Sequence variants of an antibody Fv modelled against FliT

The binder covered a mostly helical surface of the flagellar protein FliT from Aeromonadaceae, where aliphatic side chains and a tyrosine lay among charged and polar residues. All structures and outcomes described here were computed, not measured.

Target sequence: MSFLAQLIELDARLFAELAKDDEFDQDYFEEQLIVRADLLKNVISDGNISASESSELITRSRRLKEAAEQLQQRLGEQLKQMNKGRRSVQAYQTVKRN

Starting Fv: VH: QVQLQESGPGLVKPSETLSLTCTVSGFSSSNSKDHWVRQAPGKGLEWLGVISYDGTTGYNTPFTSRLTISVDTSKNQFSLKLSSVTAADTAVYYCARSYVRAFEHWGQGTLVTVSS VL: EIVLTQSPDFQSVTPKEKVTITCRASQSIKNRLHWYQQKPDQSPKLLIKHAFVRESGIPSRFSGSGSGTDFTLTINSLEAEDAATYYCQQSSKSPSTFGQGTKLEIK

The predicted pose of the binder on its target:
Amino acid sequence: MSFLAQLIELDARLFAELAKDDEFDQDYFEEQLIVRADLLKNVISDGNISASESSELITRSRRLKEAAEQLQQRLGEQLKQMNKGRRSVQAYQTVKRN
Amino acid sequence: QVQLQESGPGLVKPSETLSLTCTVSGFSSSNSKDHWVRQAPGKGLEWLGVISYDGTTGYNTPFTSRLTISVDTSKNQFSLKLSSVTAADTAVYYCARSYVRAFEHWGQGTLVTVSS
Amino acid sequence: EIVLTQSPDFQSVTPKEKVTITCRASQSIKNRLHWYQQKPDQSPKLLIKHAFVRESGIPSRFSGSGSGTDFTLTINSLEAEDAATYYCQQSSKSPSTFGQGTKLEIK
């Protein structure tokens, strides 16, 4: 299996992990991104990828980044909703005491 | 280039403490962890424990009462002390370094014999 | 503790043949399974990390596959220098554990 084929397989597993909802393992995902960076160095230093393979790699890397950012944004919105709920309860309790 | 080398006495008497040092040269990062692994003659590999850059340790269960792993960052060294040794502790002892869980770098190993 | 069971324990093989070694984990370890080669009187050498990622400097005839509980190391065209003992290692859960080893000899 070439380094490029290994990178394609790793990327498929990363997308599959991102597609999980409650089962998403953030620590696993982050460590696998470090593995991806090392594998990408091997792909580049091997130098045996075509222009079309290079273009697909760039496009897939962009898609992976976008998918990860969308997950991060969704988590941030969930945290905002939890904080809004907490502030509302605190405000209600303050009014009751006063 | 990362290189690891074990050092210490090759012969230890029963009931005494086995003490080894691993000297590491080359790159280090907050993700790297240092391990001790041993192999009894003719047997397989046995993980003993790990130490992280910040000194946090983890030990294999049978060794929690006898094993201490420590680090000296000023000397780029980490060490193993295994107390109350018996003949069952006779093995080749390896130090190894991991970055993301896999052991990418290994020392050459040192044979420690526990004998009277 | 996660038990890794390798198969076969021993195999005598002819050069240029394809060799397959398996490792089965007692519970799911995702892709946190690594393969090492150990020649007599040498330290282990990392071949394949994270189930299928070949370490830099390792010949392309070595490959790994699998996830979850079932993993395979393949040597597509065995060479004489590949005579060694092969170990799988899981790093998913402490304590890290190794398989019992698979010894390959050349006919």

Binder residues carry the prefix VH or VL, and unprefixed residues belong to FliT. Numbering is sequential along each chain and follows no antibody scheme. Initially, the third VH loop met E31, I34 and V35, the first VL loop gathered around Y28, and the second VL loop reached the stretch from M1 to R13. Each variant was built on, and compared with, the best design so far, termed the baseline.

1. VL R54S replaced an arginine that hydrogen-bonded to the M1 backbone and, through its own backbone, to Q6. The edit was predicted to strengthen binding greatly and was carried forward. Serine kept the backbone bond and added a side-chain bond to Q6, while VH Y99 settled against I34. A small polar residue probably fitted beside Q6 better than a long, charged one.

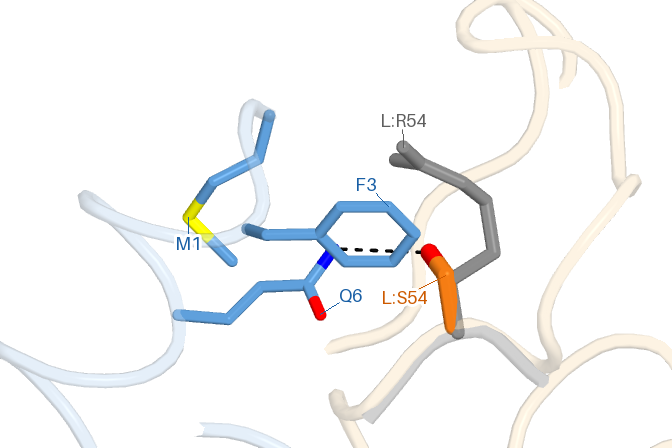
VL R54S is shown with M1, F3 and Q6, with the old side chain gray, the new one orange and the target residues blue. In every panel, a dashed line is a polar contact in that particular model; the description keeps to bonds found in a majority of the models.

2. VL K30R + F52S + V53I altered a lysine that paired with D25 and touched Y28, a phenylalanine lying across Q6, E9, L10 and R13, and a valine against L39. The computed verdict was detrimental, and the baseline stood. VL R30 added a salt bridge to E17 but lay near the like-charged K20, VL I53 still met L39, and VL S52 made only a hydrogen bond to E9. Loss of the aromatic ring was a plausible cause, although this variant did not separate the edits.

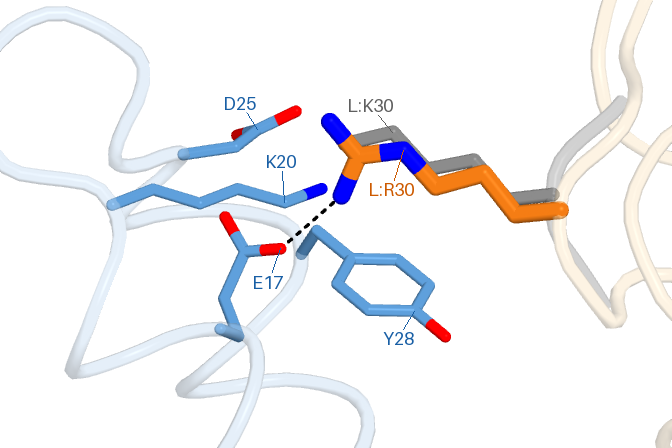
VL K30R is shown with target residues E17, K20, D25 and Y28.

3. VL R32I removed an arginine that formed a salt bridge with E31. Swapping in isoleucine gave a stronger predicted binder, which became the baseline. VL I32 rested on Y28, VL K30 gained a salt bridge to E17, and new hydrogen bonds joined VL H50 to Q32 and VL S67 to R13. Nonpolar contact with the tyrosine ring, together with these adjustments, apparently outweighed the lost charge pair.

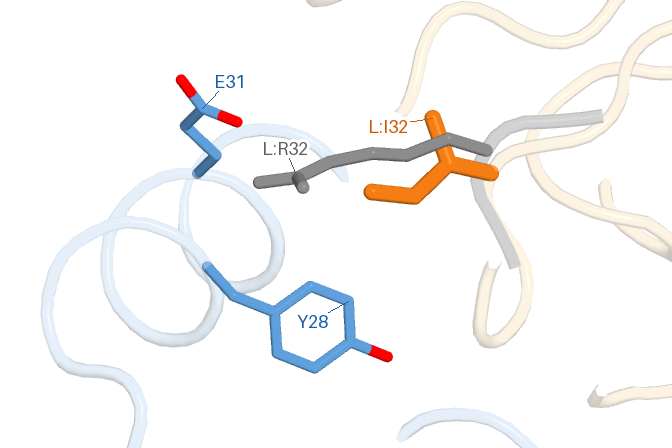
VL R32I is shown with target residues Y28 and E31.

4. VL F52N exchanged the ring spanning Q6, E9, L10 and R13 for a small amide. With this edit the target was expected to be held more weakly, so it was not adopted. Asparagine hydrogen-bonded to E9, R13 and the Q6 backbone, while R13 traded its bond to VL S67 for one to the VL H50 backbone. These polar contacts seemed a poor substitute for the fit of the phenyl ring.

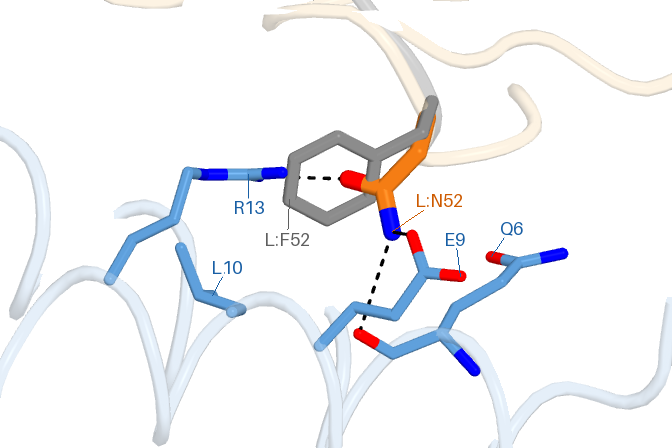
VL F52N is shown with target residues Q6, E9, L10 and R13.

5. VH N31Y + VH Y99H + VL N31D changed both chains. VH N31 had grazed I34, VH Y99 had leaned on it, and VL N31 had lain against Y28, hydrogen-bonding to it and to Q32. The change helped modelled binding, and all three edits were kept. VH Y31 now covered I34, VH H99 hydrogen-bonded to D38, and VL D31 retained the Y28 contacts while exchanging the Q32 bond for a salt bridge to R13. Each new contact was chemically reasonable, but no single edit could be credited.

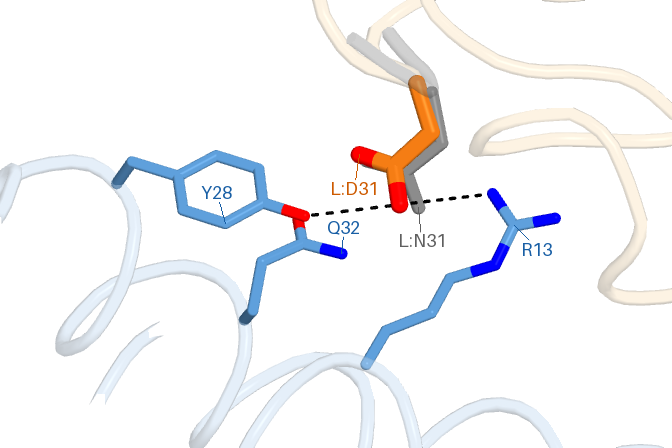
VL N31D is shown with target residues R13, Y28 and Q32.

6. VH R101T shortened an arginine that lay along E31 and formed a salt bridge with it. The variant was predicted to bind about as well as the baseline, which was retained. Threonine scarcely reached E31. The charge pair therefore seemed to contribute little, perhaps because its attraction was offset by the cost of displacing water.

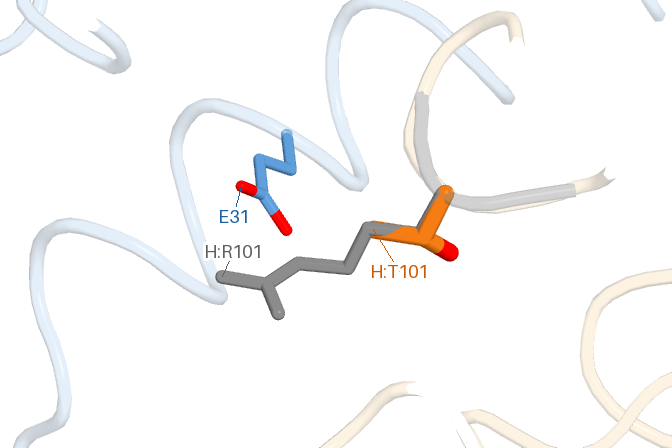
VH R101T is shown with target residue E31, the old binder superimposed on the new pose.

7. VL V53H put an imidazole in place of the valine touching L39. The prediction was that this weakened binding, and valine stayed. Histidine contacted L10 and V35 instead of L39. This aliphatic patch probably favored a compact nonpolar side chain over a larger, more polar one.

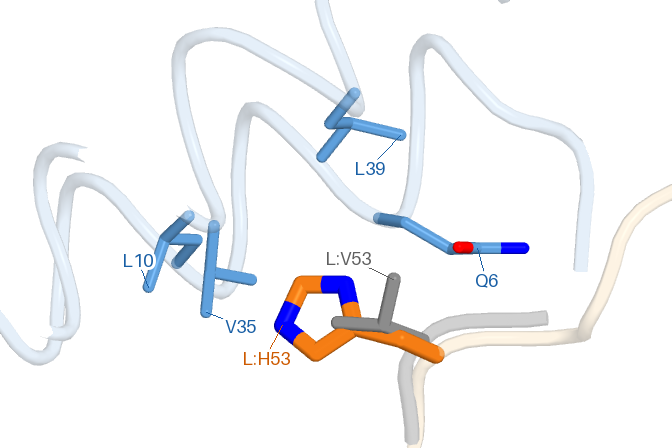
VL V53H is shown with target residues Q6, L10, V35 and L39.

8. VL V53R replaced the same valine, next to L39, with arginine. The edit was computed to be detrimental and was set aside. Arginine reached both V35 and L39, but neighboring VL S54 lost a hydrogen bond to Q6. Keeping contact with L39 was thus insufficient, possibly because a bulky, charged residue suited the patch poorly and disturbed the loop.

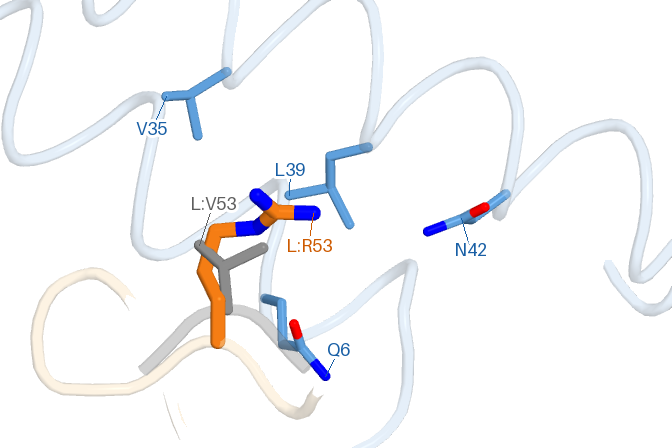
VL V53R is shown with target residues Q6, V35, L39 and N42.

9. VL I32L moved the branch point of the side chain resting on Y28. Swapping in leucine left predicted binding about the same, and the baseline was unchanged. Leucine also lay against Y28, suggesting that this contact did not depend on an exact aliphatic shape.

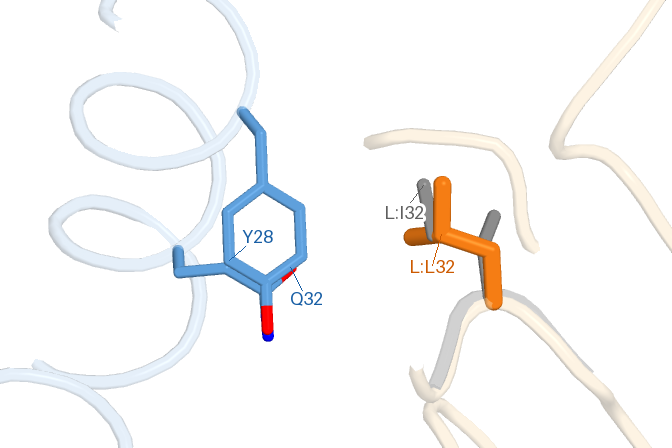
VL I32L is shown with target residues Y28 and Q32.

10. VL I32V trimmed a carbon from the isoleucine beside Y28. The target was expected to be held about as tightly as before, and isoleucine was retained. Valine still reached Y28, so a smaller branched side chain appeared sufficient.

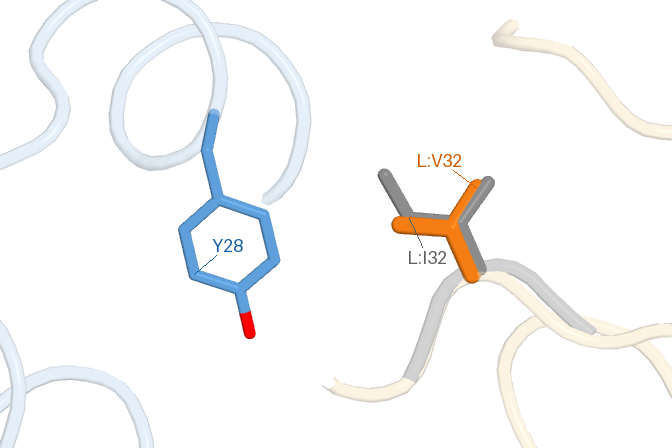
VL I32V is shown with target residue Y28.

11. VL F52S, this time alone, removed the ring that covered Q6, E9, L10 and R13. The change hurt modelled binding and was not kept. Serine and the VL H50 backbone both hydrogen-bonded to R13, and VL D31 pressed against that arginine. As with asparagine, polar bonds apparently failed to replace the lost packing, which may also explain variant 2.

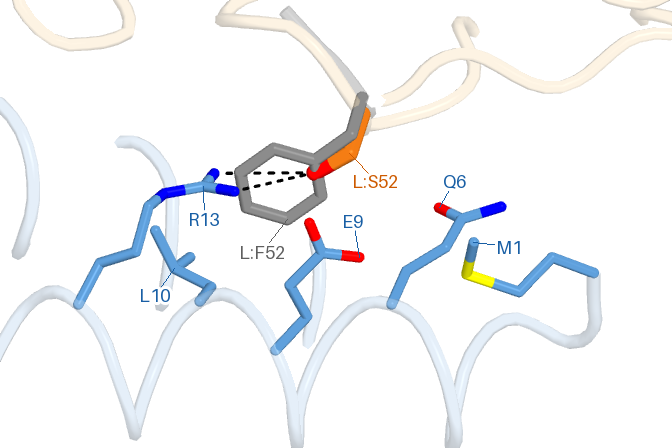
VL F52S is shown with target residues M1, Q6, E9, L10 and R13.

12. VH Y31D substituted aspartate for the tyrosine lying on I34. The variant was a comparably effective binder in the prediction, so the baseline remained. Aspartate only brushed I34, and VL V53 lost contact with L39. Neither contact seemed essential, which suggested that the penalties at VL 53 came more from the residues introduced than from any loss of L39 packing.

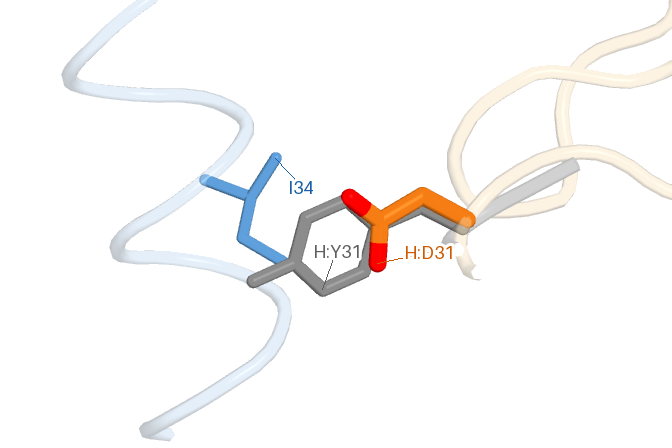
VH Y31D is shown with target residue I34.

13. VL F52W enlarged the aromatic side chain set against Q6, E9, L10 and R13. The edit was predicted to weaken binding greatly, and phenylalanine stayed. Tryptophan touched the same residues, so the contacts did not explain the loss. The larger indole may have been hard to accommodate against the helix.

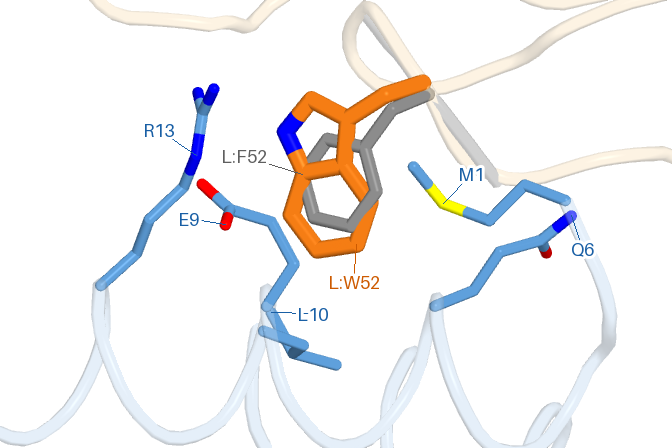
VL F52W is shown with target residues M1, Q6, E9, L10 and R13.

14. VL D31I replaced an aspartate that paired with R13 and both touched and hydrogen-bonded to Y28. The computed effect was inconsequential, and aspartate was retained. Isoleucine nestled among R13, Y28 and Q32, while R13 switched its hydrogen bond from the VL G66 backbone to VL S67. The new packing plausibly compensated for the lost polar bonds.

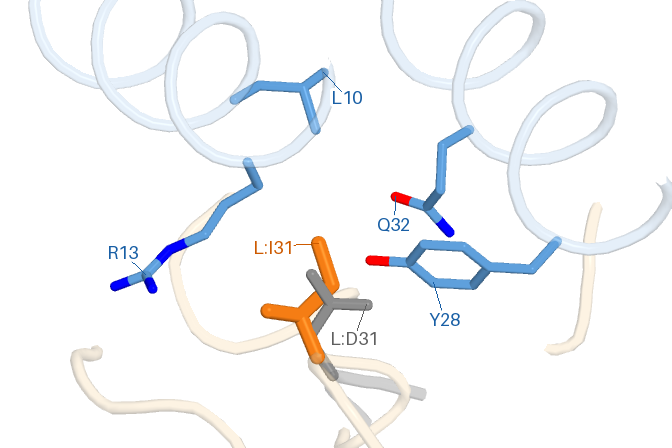
VL D31I is shown with target residues L10, R13, Y28 and Q32.

15. VL D31Y placed tyrosine where the aspartate linked R13 and Y28. The swap left a weaker predicted binder and was not adopted. Tyrosine leaned on R13 alone, and the bond between R13 and the VL G66 backbone disappeared. Unlike isoleucine, it gave up Y28 as well as the salt bridge, perhaps because the ring was too large for the space.

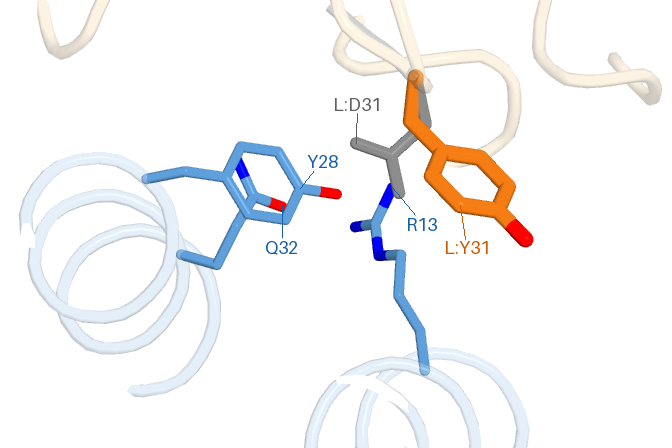
VL D31Y is shown with target residues R13, Y28 and Q32.

The best design overall was variant 5, which carried VH N31Y + VH Y99H + VL N31D + VL R32I + VL R54S. It was predicted to bind far better than the starting Fv, and its interface was modelled with confidence.

Final Fv: VH: QVQLQESGPGLVKPSETLSLTCTVSGFSSSYSKDHWVRQAPGKGLEWLGVISYDGTTGYNTPFTSRLTISVDTSKNQFSLKLSSVTAADTAVYYCARSHVRAFEHWGQGTLVTVSS VL: EIVLTQSPDFQSVTPKEKVTITCRASQSIKDILHWYQQKPDQSPKLLIKHAFVSESGIPSRFSGSGSGTDFTLTINSLEAEDAATYYCQQSSKSPSTFGQGTKLEIK

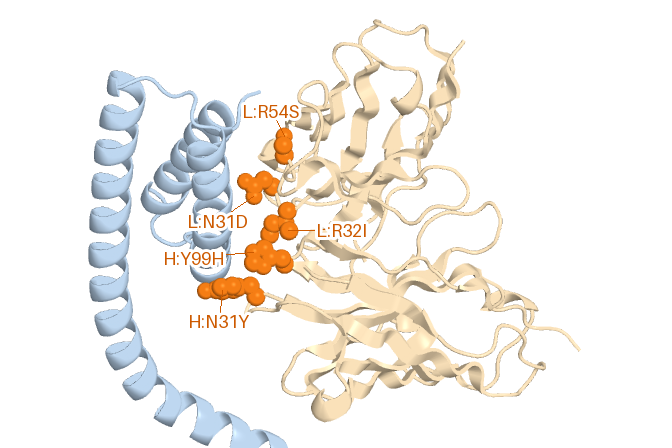
The whole final complex is shown with FliT pale blue, the binder pale orange and the side chains that differ from the start as orange spheres.

Against this surface, the predictions depended most on the VL loops. They favored phenylalanine at VL 52 across Q6, E9, L10 and R13, a compact valine at VL 53, and serine at VL 54 beside Q6. Near Y28 they favored a branched aliphatic residue at VL 32, with isoleucine, leucine and valine about equal, and either aspartate or isoleucine at VL 31 to reach both R13 and Y28. The VH loops covered E31, I34, V35 and D38 and tolerated the single edits at VH 31 and VH 101, although VH H99 was never tested alone and VH V100 was never varied. The predictions disfavored small polar residues and especially tryptophan at VL 52, histidine or arginine at VL 53, arginine at VL 32 or VL 54, and tyrosine at VL 31.